# Side-chain replacements in a minibinder against a Thomasclavelia cupin domain protein

The target was a cupin domain protein from Thomasclavelia, possibly a single domain of the full protein. Its site spanned strands, loops and helical segments, mixing hydrophobic and charged side chains.

Target sequence: MGLIIKKPDDAIIVNKKDGTHVAYYLFDEYEVHLNSLPPQTEQVWHFHQAIEEVILIIEGEIEIHYLDNDKRMRQRVQPNDLILVKDSIHTLINRSTKECKFVVFRLVLDGKNKRDLIKNDKKVVNML

Starting 64-residue binder: MILSEEIVQQMIGMLEEAAADDDEDALEAVVRFAERNTFETEAAREEFEESVREHAEELRRQRQ

Co-folded model of the target and the binder:
């Protein structure tokens, strides 16, 4: 299993109803999403309990809003900023007049199934 | 590419989101992706195809 190069044909390309363009590159245990967020766009508030996401800002200026002990927090983020969302309830908002671009790295914690498979493959034989 | 059981579950999640958002184009994008790739197992293919039928019917109901 050598180096793998994924091309756009290897991604799921979605043009969402709100105009957001997303390229989803799927791997067994993680996803990489290339996002373009149009001007004056606000995403729905959301959170994840089992999925971990890191967001890398590539181009443009975005506001992230999130809840901290039920208090609405607001932070401006800019290119090269990294956001670890953890289990926060959050949203990304592009209030600028230009398109913003960001990458989402999503860790899909189904690797537990793979770990169980590896463990079962090397069953310990107790000769006690 | 080869569509593992894990990737198929992610694709099913995308079908669910598309239906919840009333976004037929998003659902079709997932289906077209599946058509140009190979499922690792027949069970994964069957589960994916059942999910497509379920969520396509859901989209039709939302438009009535």
């Amino acid at each position: 299993m050598g180096l793998i190069i994924k091309k756009p044909d290897d991604a799921i390309i979605v043009n969402k109803k709100d105009g957001t363009h997303v390229a989803y590159y799927l791997f067994d245990e993680y996803e990489v999403h290339l996002n373009s967020l149009p001007p004056q766009t606000e995403q729905v508030w959301h959170f994840h309990q089992a999925i971990e996401e890191v967001i890398l800002i590539i181009e443009g200026e975005i506001e992230i809003h999130y809840l901290d002990n039920d208090k609405r927090m607001r932070q401006r983020v800019q290119p090269n900023d990294l956001i670890l969302v953890k289990d926060s309830i959050h949203t990304l908002i592009n209030r600028s007049t230009k398109e913003c671009k960001f990458v989402v790295f999503r860790l899909v914690l189904d690797g537990k199934n793979k770990r169980d498979l590896i463990k079962n493959d090397k069953k310990v034989v107790n000769m006690l | 590419m080869i569509l593992s059981e894990e990737i198929v579950q992610q694709m099913i999640g995308m079908l669910e989101e598309a239906a919840a958002d009333d976004d037929e184009d998003a659902l079709e994008a997932v289906v077209r992706f599946a058509e140009r790739n190979t499922f690792e197992t027949e069970a994964a293919r069957e589960e994916f195809e059942e999910s497509v039928r379920e969520h396509a019917e859901e989209l039709r109901r939302q438009r009535q």

Nothing was measured in a laboratory: all structures were computed, and each effect was judged from the predicted interface.

Initially, binder helix 1 lay against target Tyr24, Leu26 and Asp28, the following loop met target Lys17, and helix 2 covered target Asp10 to Ile12. Each step made replacements in the parent sequence, the best binder up to that point.

## Step 1: Gln10→Glu/Asp23→Glu/Phe33→Leu

Gln10→Glu/Asp23→Glu/Phe33→Leu greatly reduced predicted binding. In the parent, Gln10 had rested on target Glu31, Asp23 on target Lys17 and Phe33 on target Ile12. The variant could not be placed reliably, so repulsion from Glu31 and lost aromatic packing were only possible causes.

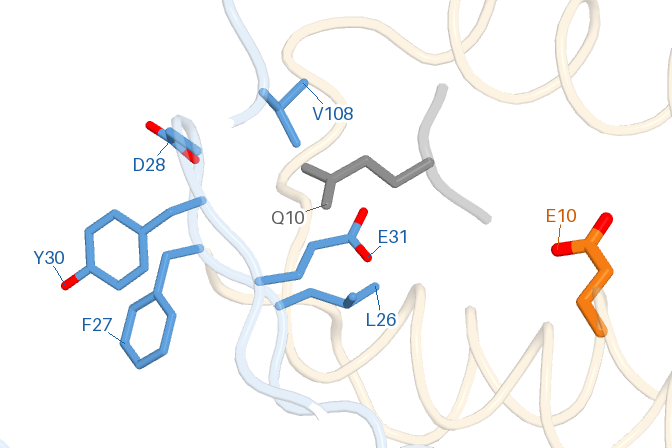
Gln10→Glu overlaid on the parent's pose near target Phe27 and Glu31, with the old side chain gray, the new one orange and target residues blue. Throughout, dashed lines are the polar contacts of just the one model drawn; the text counts only contacts that most of the models share.

## Step 2: Ile7→Leu/Met14→Ser

Ile7→Leu/Met14→Ser scored below the parent. In helix 1, Ile7 had contacted target Leu26, and Met14 target Ile12 and Tyr24. The new pose was uncertain, but a small polar serine may have left this hydrophobic surface uncovered.

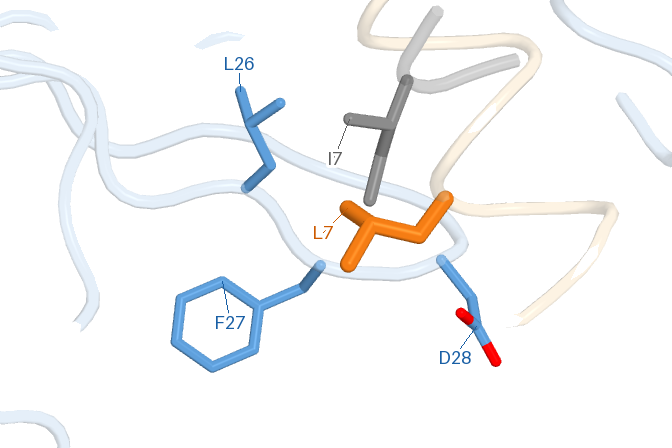
Ile7→Leu beside target Leu26, Phe27 and Asp28.

## Step 3: Glu6→Arg/Asp22→Glu/Phe33→Tyr

Predicted binding was essentially unchanged by Glu6→Arg/Asp22→Glu/Phe33→Tyr, and the parent was kept. Binder Arg6 paired with target Glu29, and Tyr33 preserved the ring packing while hydrogen-bonding to the target Asp10 backbone. Loop position 22 lost its salt bridge to target Lys17, perhaps offsetting these gains.

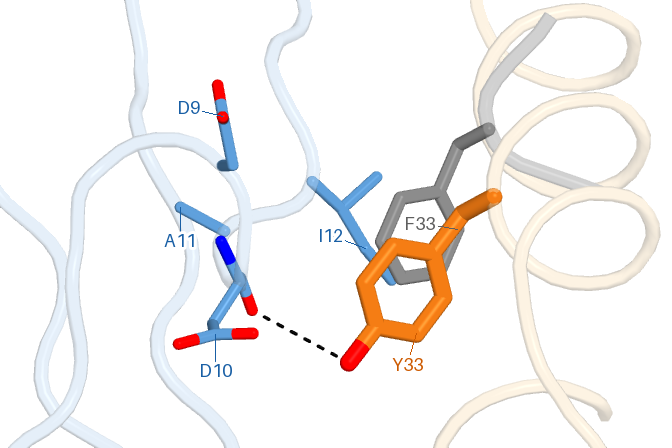
Phe33→Tyr with target Asp10, Ala11 and Ile12.

## Step 4: Glu6→Lys/Gln9→Phe/Asp21→Glu

Glu6→Lys/Gln9→Phe/Asp21→Glu improved predicted binding and gave the new parent sequence. Binder Glu6 had sat near the like charges of target Asp28 and Asp110, whereas lysine formed a salt bridge with target Glu29. Phe9 lay against target Arg115 and Ile118, where glutamine had made no lasting contact, and the longer Glu21 reached target Lys16. Any of these helix 1 changes could have contributed.

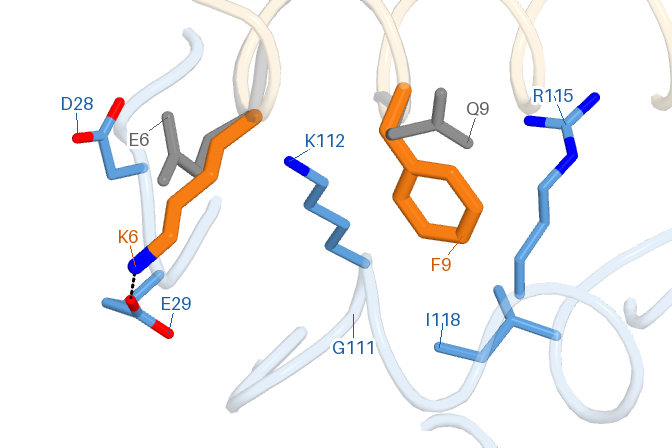
Glu6→Lys/Gln9→Phe near target Glu29, Arg115 and Ile118, with the old binder overlaid on the new pose.

## Step 5: Glu17→Tyr/Glu21→Asp

Glu17→Tyr/Glu21→Asp gave a poorer predicted binder. In helix 1, position 17 traded a salt bridge with target Arg106 for packing against target Lys122, and the shorter Asp21 no longer paired with target Lys16. Weaker charge pairing with this basic patch was the likely cause.

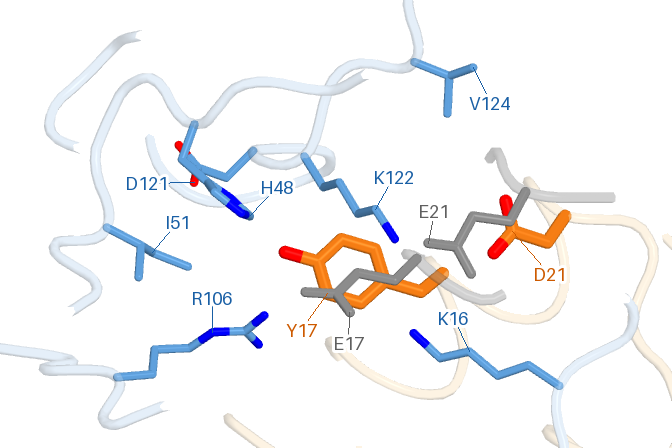
Glu17→Tyr/Glu21→Asp among target Lys16, Arg106 and Lys122.

## Step 6: Phe9→Met/Arg36→Ser

Phe9→Met/Arg36→Ser scored about level with the parent and was not adopted. Binder Met9 still touched target Arg115 but not Ile118, while Ser36 in helix 2 gave up hydrogen bonds to the backbone of target Asp9 and Ala11. Those contacts appeared dispensable here, although new ones elsewhere may have compensated.

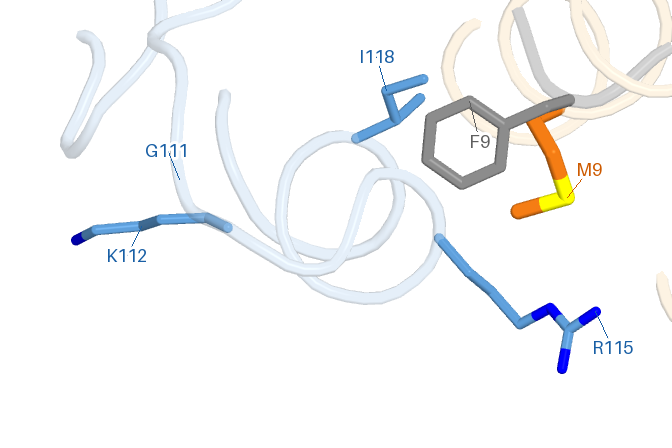
Phe9→Met beside target Arg115 and Ile118.

## Step 7: Ile7→Leu/Phe33→Asn

Ile7→Leu/Phe33→Asn came out far behind in the prediction. Binder Leu7 retained contact with target Leu26 and Phe27, but Asn33 reached only target Ile12, whereas the ring had also covered Asp10 and Ala11. This pointed to position 33, though neither replacement was tested alone.

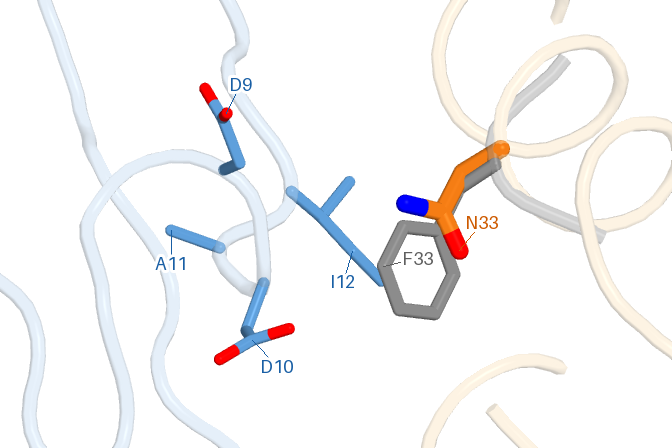
Phe33→Asn with target Asp9 through Ile12.

## Step 8: Phe9→His/Glu17→Asp

Phe9→His/Glu17→Asp left predicted binding about the same, so the parent stayed. Binder His9 kept contact with target Arg115, and Asp17 lay against target Lys122. The salt bridges from positions 17 and 21 to target Arg106 and Lys16 disappeared, suggesting that negative charge here mattered more than any particular pairing.

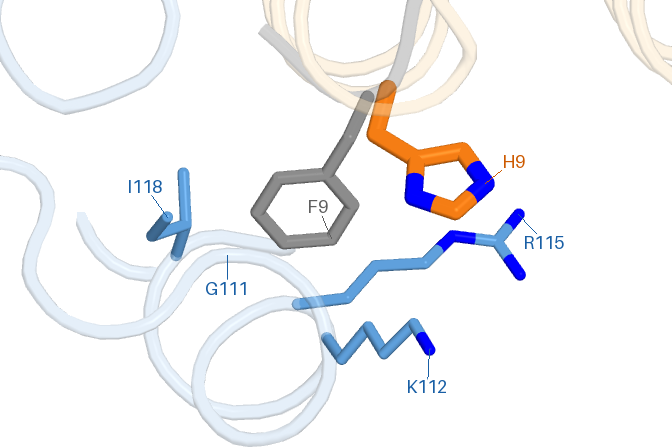
Phe9→His near target Arg115 and Ile118.

## Step 9: Ser4→Glu/Glu17→Leu

Ser4→Glu/Glu17→Leu was predicted to diminish binding. In the binder's opening loop, a hydrogen bond to target Asp28 gave way to two neighboring acids. Leu17 could not pair with target Arg106, and binder Glu21 and Asp22 lost their salt bridges too. Both replacements plausibly worsened the charge match.

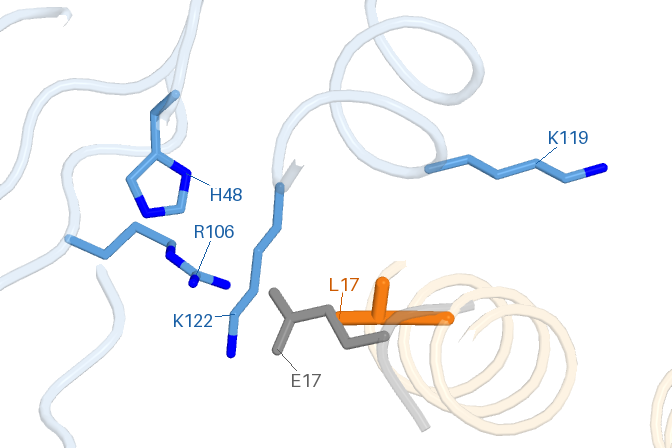
Glu17→Leu near target Arg106 and Lys122.

## Step 10: Lys6→Gly/Gln10→Ser

Lys6→Gly/Gln10→Ser came out ahead in the prediction and was carried forward. Binder Gln10 had hydrogen-bonded to the target Phe27 backbone; serine instead bonded to target Glu31 and nestled against Leu26. Gly6 surrendered the salt bridge to target Glu29. Smaller side chains may have let helix 1 seat better, but their separate effects were unresolved.

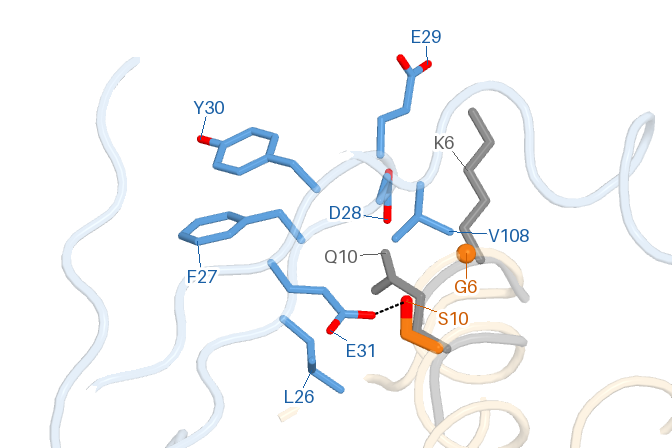
Lys6→Gly/Gln10→Ser with target Leu26, Asp28, Glu29 and Glu31.

## Step 11: Asp23→Leu/Arg36→Leu

Asp23→Leu/Arg36→Leu scored far below the parent. Binder Asp23 had hydrogen-bonded to the target Lys17 backbone, while Arg36 had only grazed target Asp9 and Ala11. Since losing Arg36 was tolerated in step 6, the loop replacement seemed the likelier cause, but no dependable pose was available to support this.

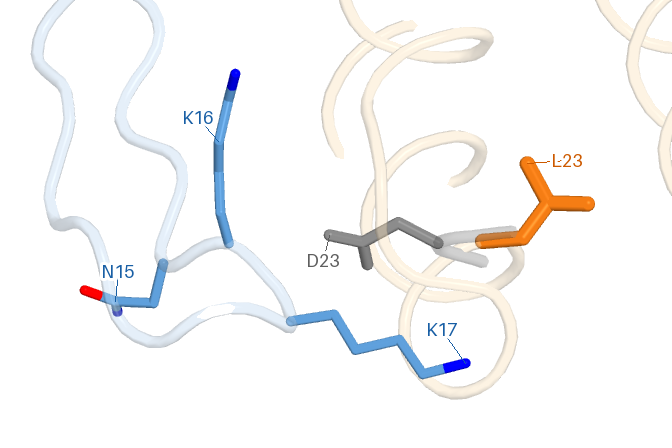
Asp23→Leu overlaid on the parent's pose beside target Asn15, Lys16 and Lys17.

## Step 12: Phe9→Ala/Glu17→Lys

Predicted binding was reduced by Phe9→Ala/Glu17→Lys. Binder Glu17 had paired with target Arg106 and Lys122, whereas lysine put a positive charge near target Lys16 and Lys122. Ala9 also lost contact with target Ile118. Repulsion and thinner packing may both have counted.

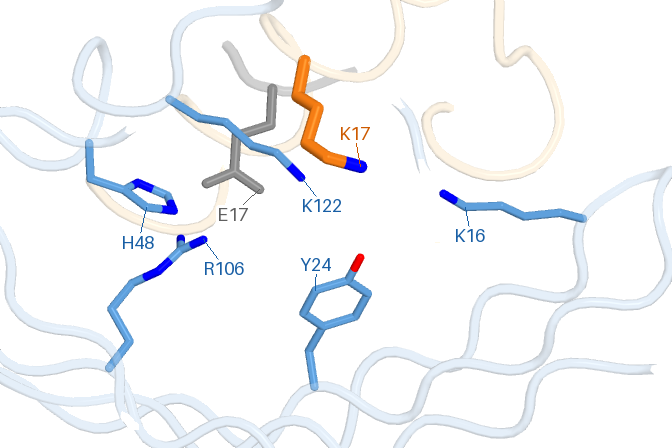
Glu17→Lys among target Lys16, Arg106 and Lys122.

## Step 13: Met14→Leu

Met14→Leu alone made a better predicted binder, which became the parent sequence. Leucine stayed against target Tyr24 but lacked methionine's contact with Ile12, so local contacts did not explain the gain. The less flexible side chain may have adjusted the fit, as binder Arg36 regained a bond to the target Ala11 backbone and Glu47 paired with target Arg115.

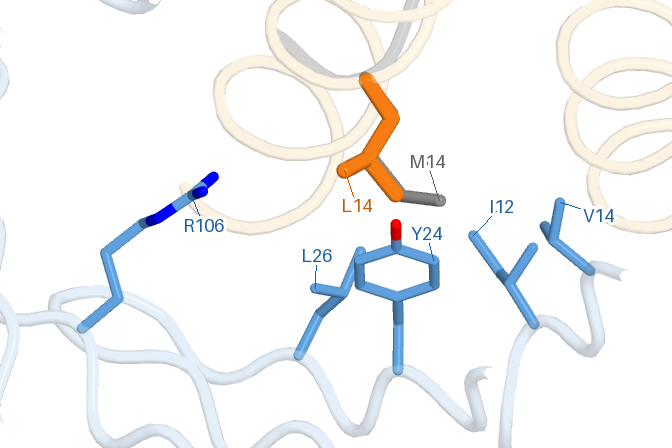
Met14→Leu with target Ile12, Tyr24 and Leu26.

## Step 14: Ser4→Thr

Ser4→Thr made no appreciable difference to predicted binding and was not retained. Both side chains hydrogen-bonded to target Asp28, consistent with either small hydroxyl residue suiting this loop position.

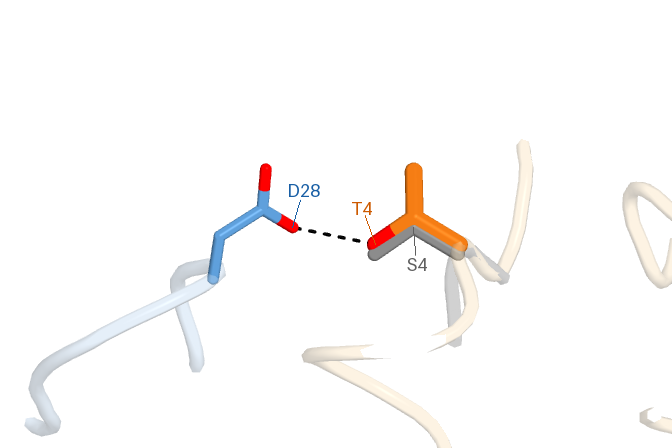
Ser4→Thr beside target Asp28.

## Step 15: Ala26→Val/His55→Gln

Ala26→Val/His55→Gln was predicted to boost binding, and both replacements entered the parent sequence. In helix 2, alanine had only brushed target Val14, whereas valine settled against Val14 and Lys16. Gln55 in helix 3 made no persistent contact, and histidine had scarcely reached target Asn120. Added hydrophobic packing was therefore the likelier explanation, though it was not isolated.

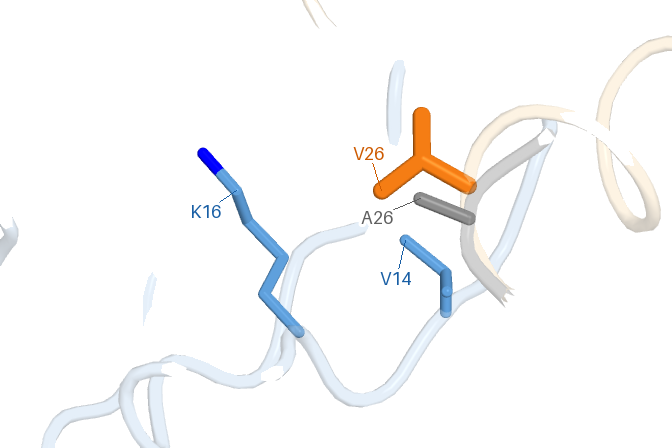
Ala26→Val with target Val14 and Lys16.

## Step 16: Glu21→His/Glu54→Ala

Glu21→His/Glu54→Ala produced a much poorer predicted binder. Binder Glu21 had bridged target Lys16 and Lys122, but histidine merely skimmed target Val44. Glu54 in helix 3 had been marginal to the interface, so losing the acid at 21 probably mattered more.

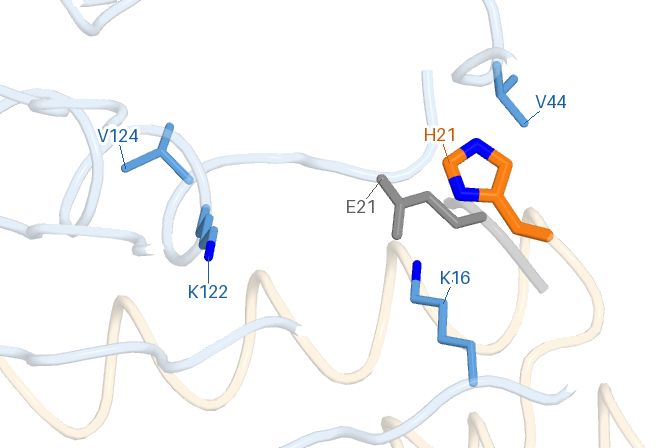
Glu21→His near target Lys16, Val44 and Lys122.

## Step 17: Ser4→Gln/Glu17→Lys

With Ser4→Gln/Glu17→Lys, predicted binding was sharply reduced. Binder Gln4 lost the hydrogen bond to target Asp28, and Lys17 again exchanged salt bridges for proximity to target lysines. The drop exceeded that of step 12, but both the parent and the accompanying replacement differed.

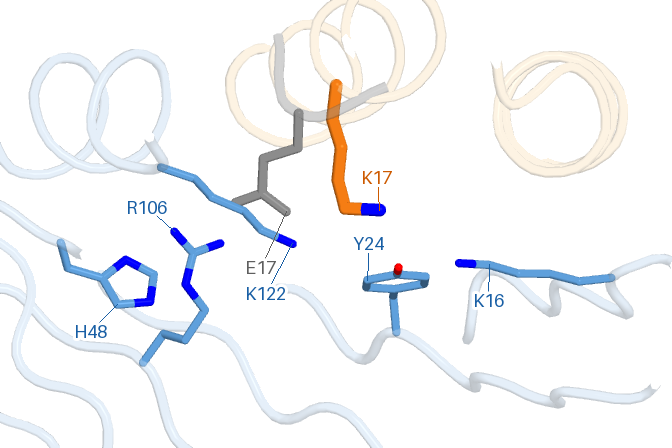
Glu17→Lys with target Lys16, Arg106 and Lys122.

## Step 18: Gly13→Pro/Glu17→Ala

Gly13→Pro/Glu17→Ala fell far behind in the prediction. Binder Gly13 had made no stable target contact, but proline could have distorted helix 1, while alanine removed the acid facing target Arg106 and Lys122. Without a trustworthy pose, both explanations remained inferences.

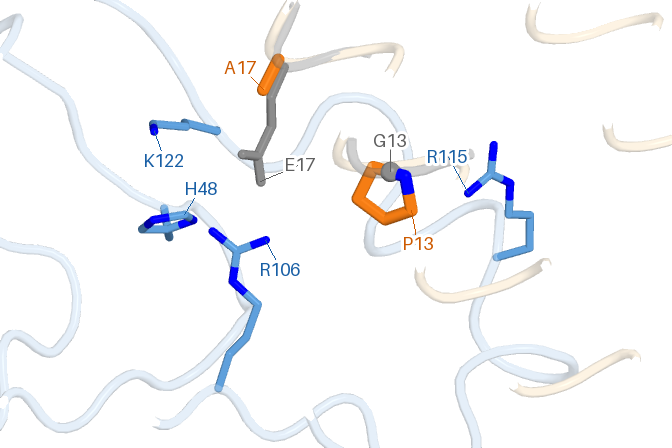
Gly13→Pro/Glu17→Ala overlaid on the parent's pose near target Arg106, Arg115 and Lys122.

## Final design and the target's preferences

The best design came from step 15 and was a far better predicted binder than the start, with a confidently modelled interface. It carried Glu6→Gly/Gln9→Phe/Gln10→Ser/Met14→Leu/Asp21→Glu/Ala26→Val/His55→Gln.

Final sequence: MILSEGIVFSMIGLLEEAAAEDDEDVLEAVVRFAERNTFETEAAREEFEESVREQAEELRRQRQ

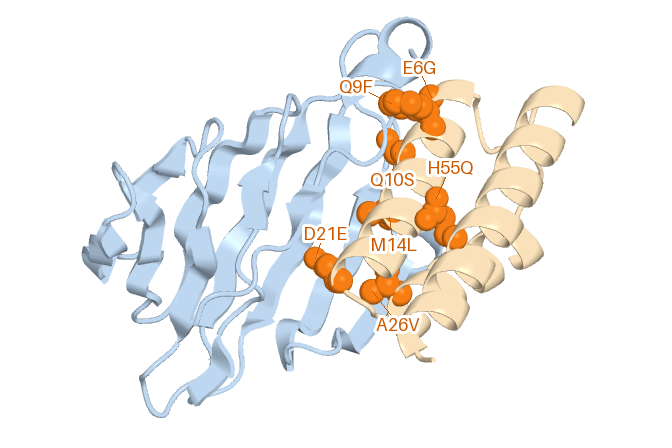
The final complex, with the target pale blue, the binder pale orange and side chains differing from the start as orange spheres.

The predictions favored a hydrophobic center, with binder Ile7 and Leu14 around target Tyr24, Leu26 and Phe27, Val26 on target Val14, and an aromatic residue at 33 over target Asp10 to Ile12. Beside it, they favored acids at binder positions 17 and 21, facing target Lys16, Arg106 and Lys122, with the binder's Asp22 and Asp23 holding target Lys17. Small hydroxyl residues at binder positions 4 and 10 suited target Asp28 and Glu31, alongside glycine at 6. Binder position 9 accommodated phenylalanine, methionine or histidine against target Arg115.

The predictions disfavored designs with neutral or positive residues at binder positions 17 or 21, small polar residues at 14 or 33, glutamate or glutamine at 4, leucine at 23, or proline at 13. These replacements all came in combinations, so their individual costs remained uncertain.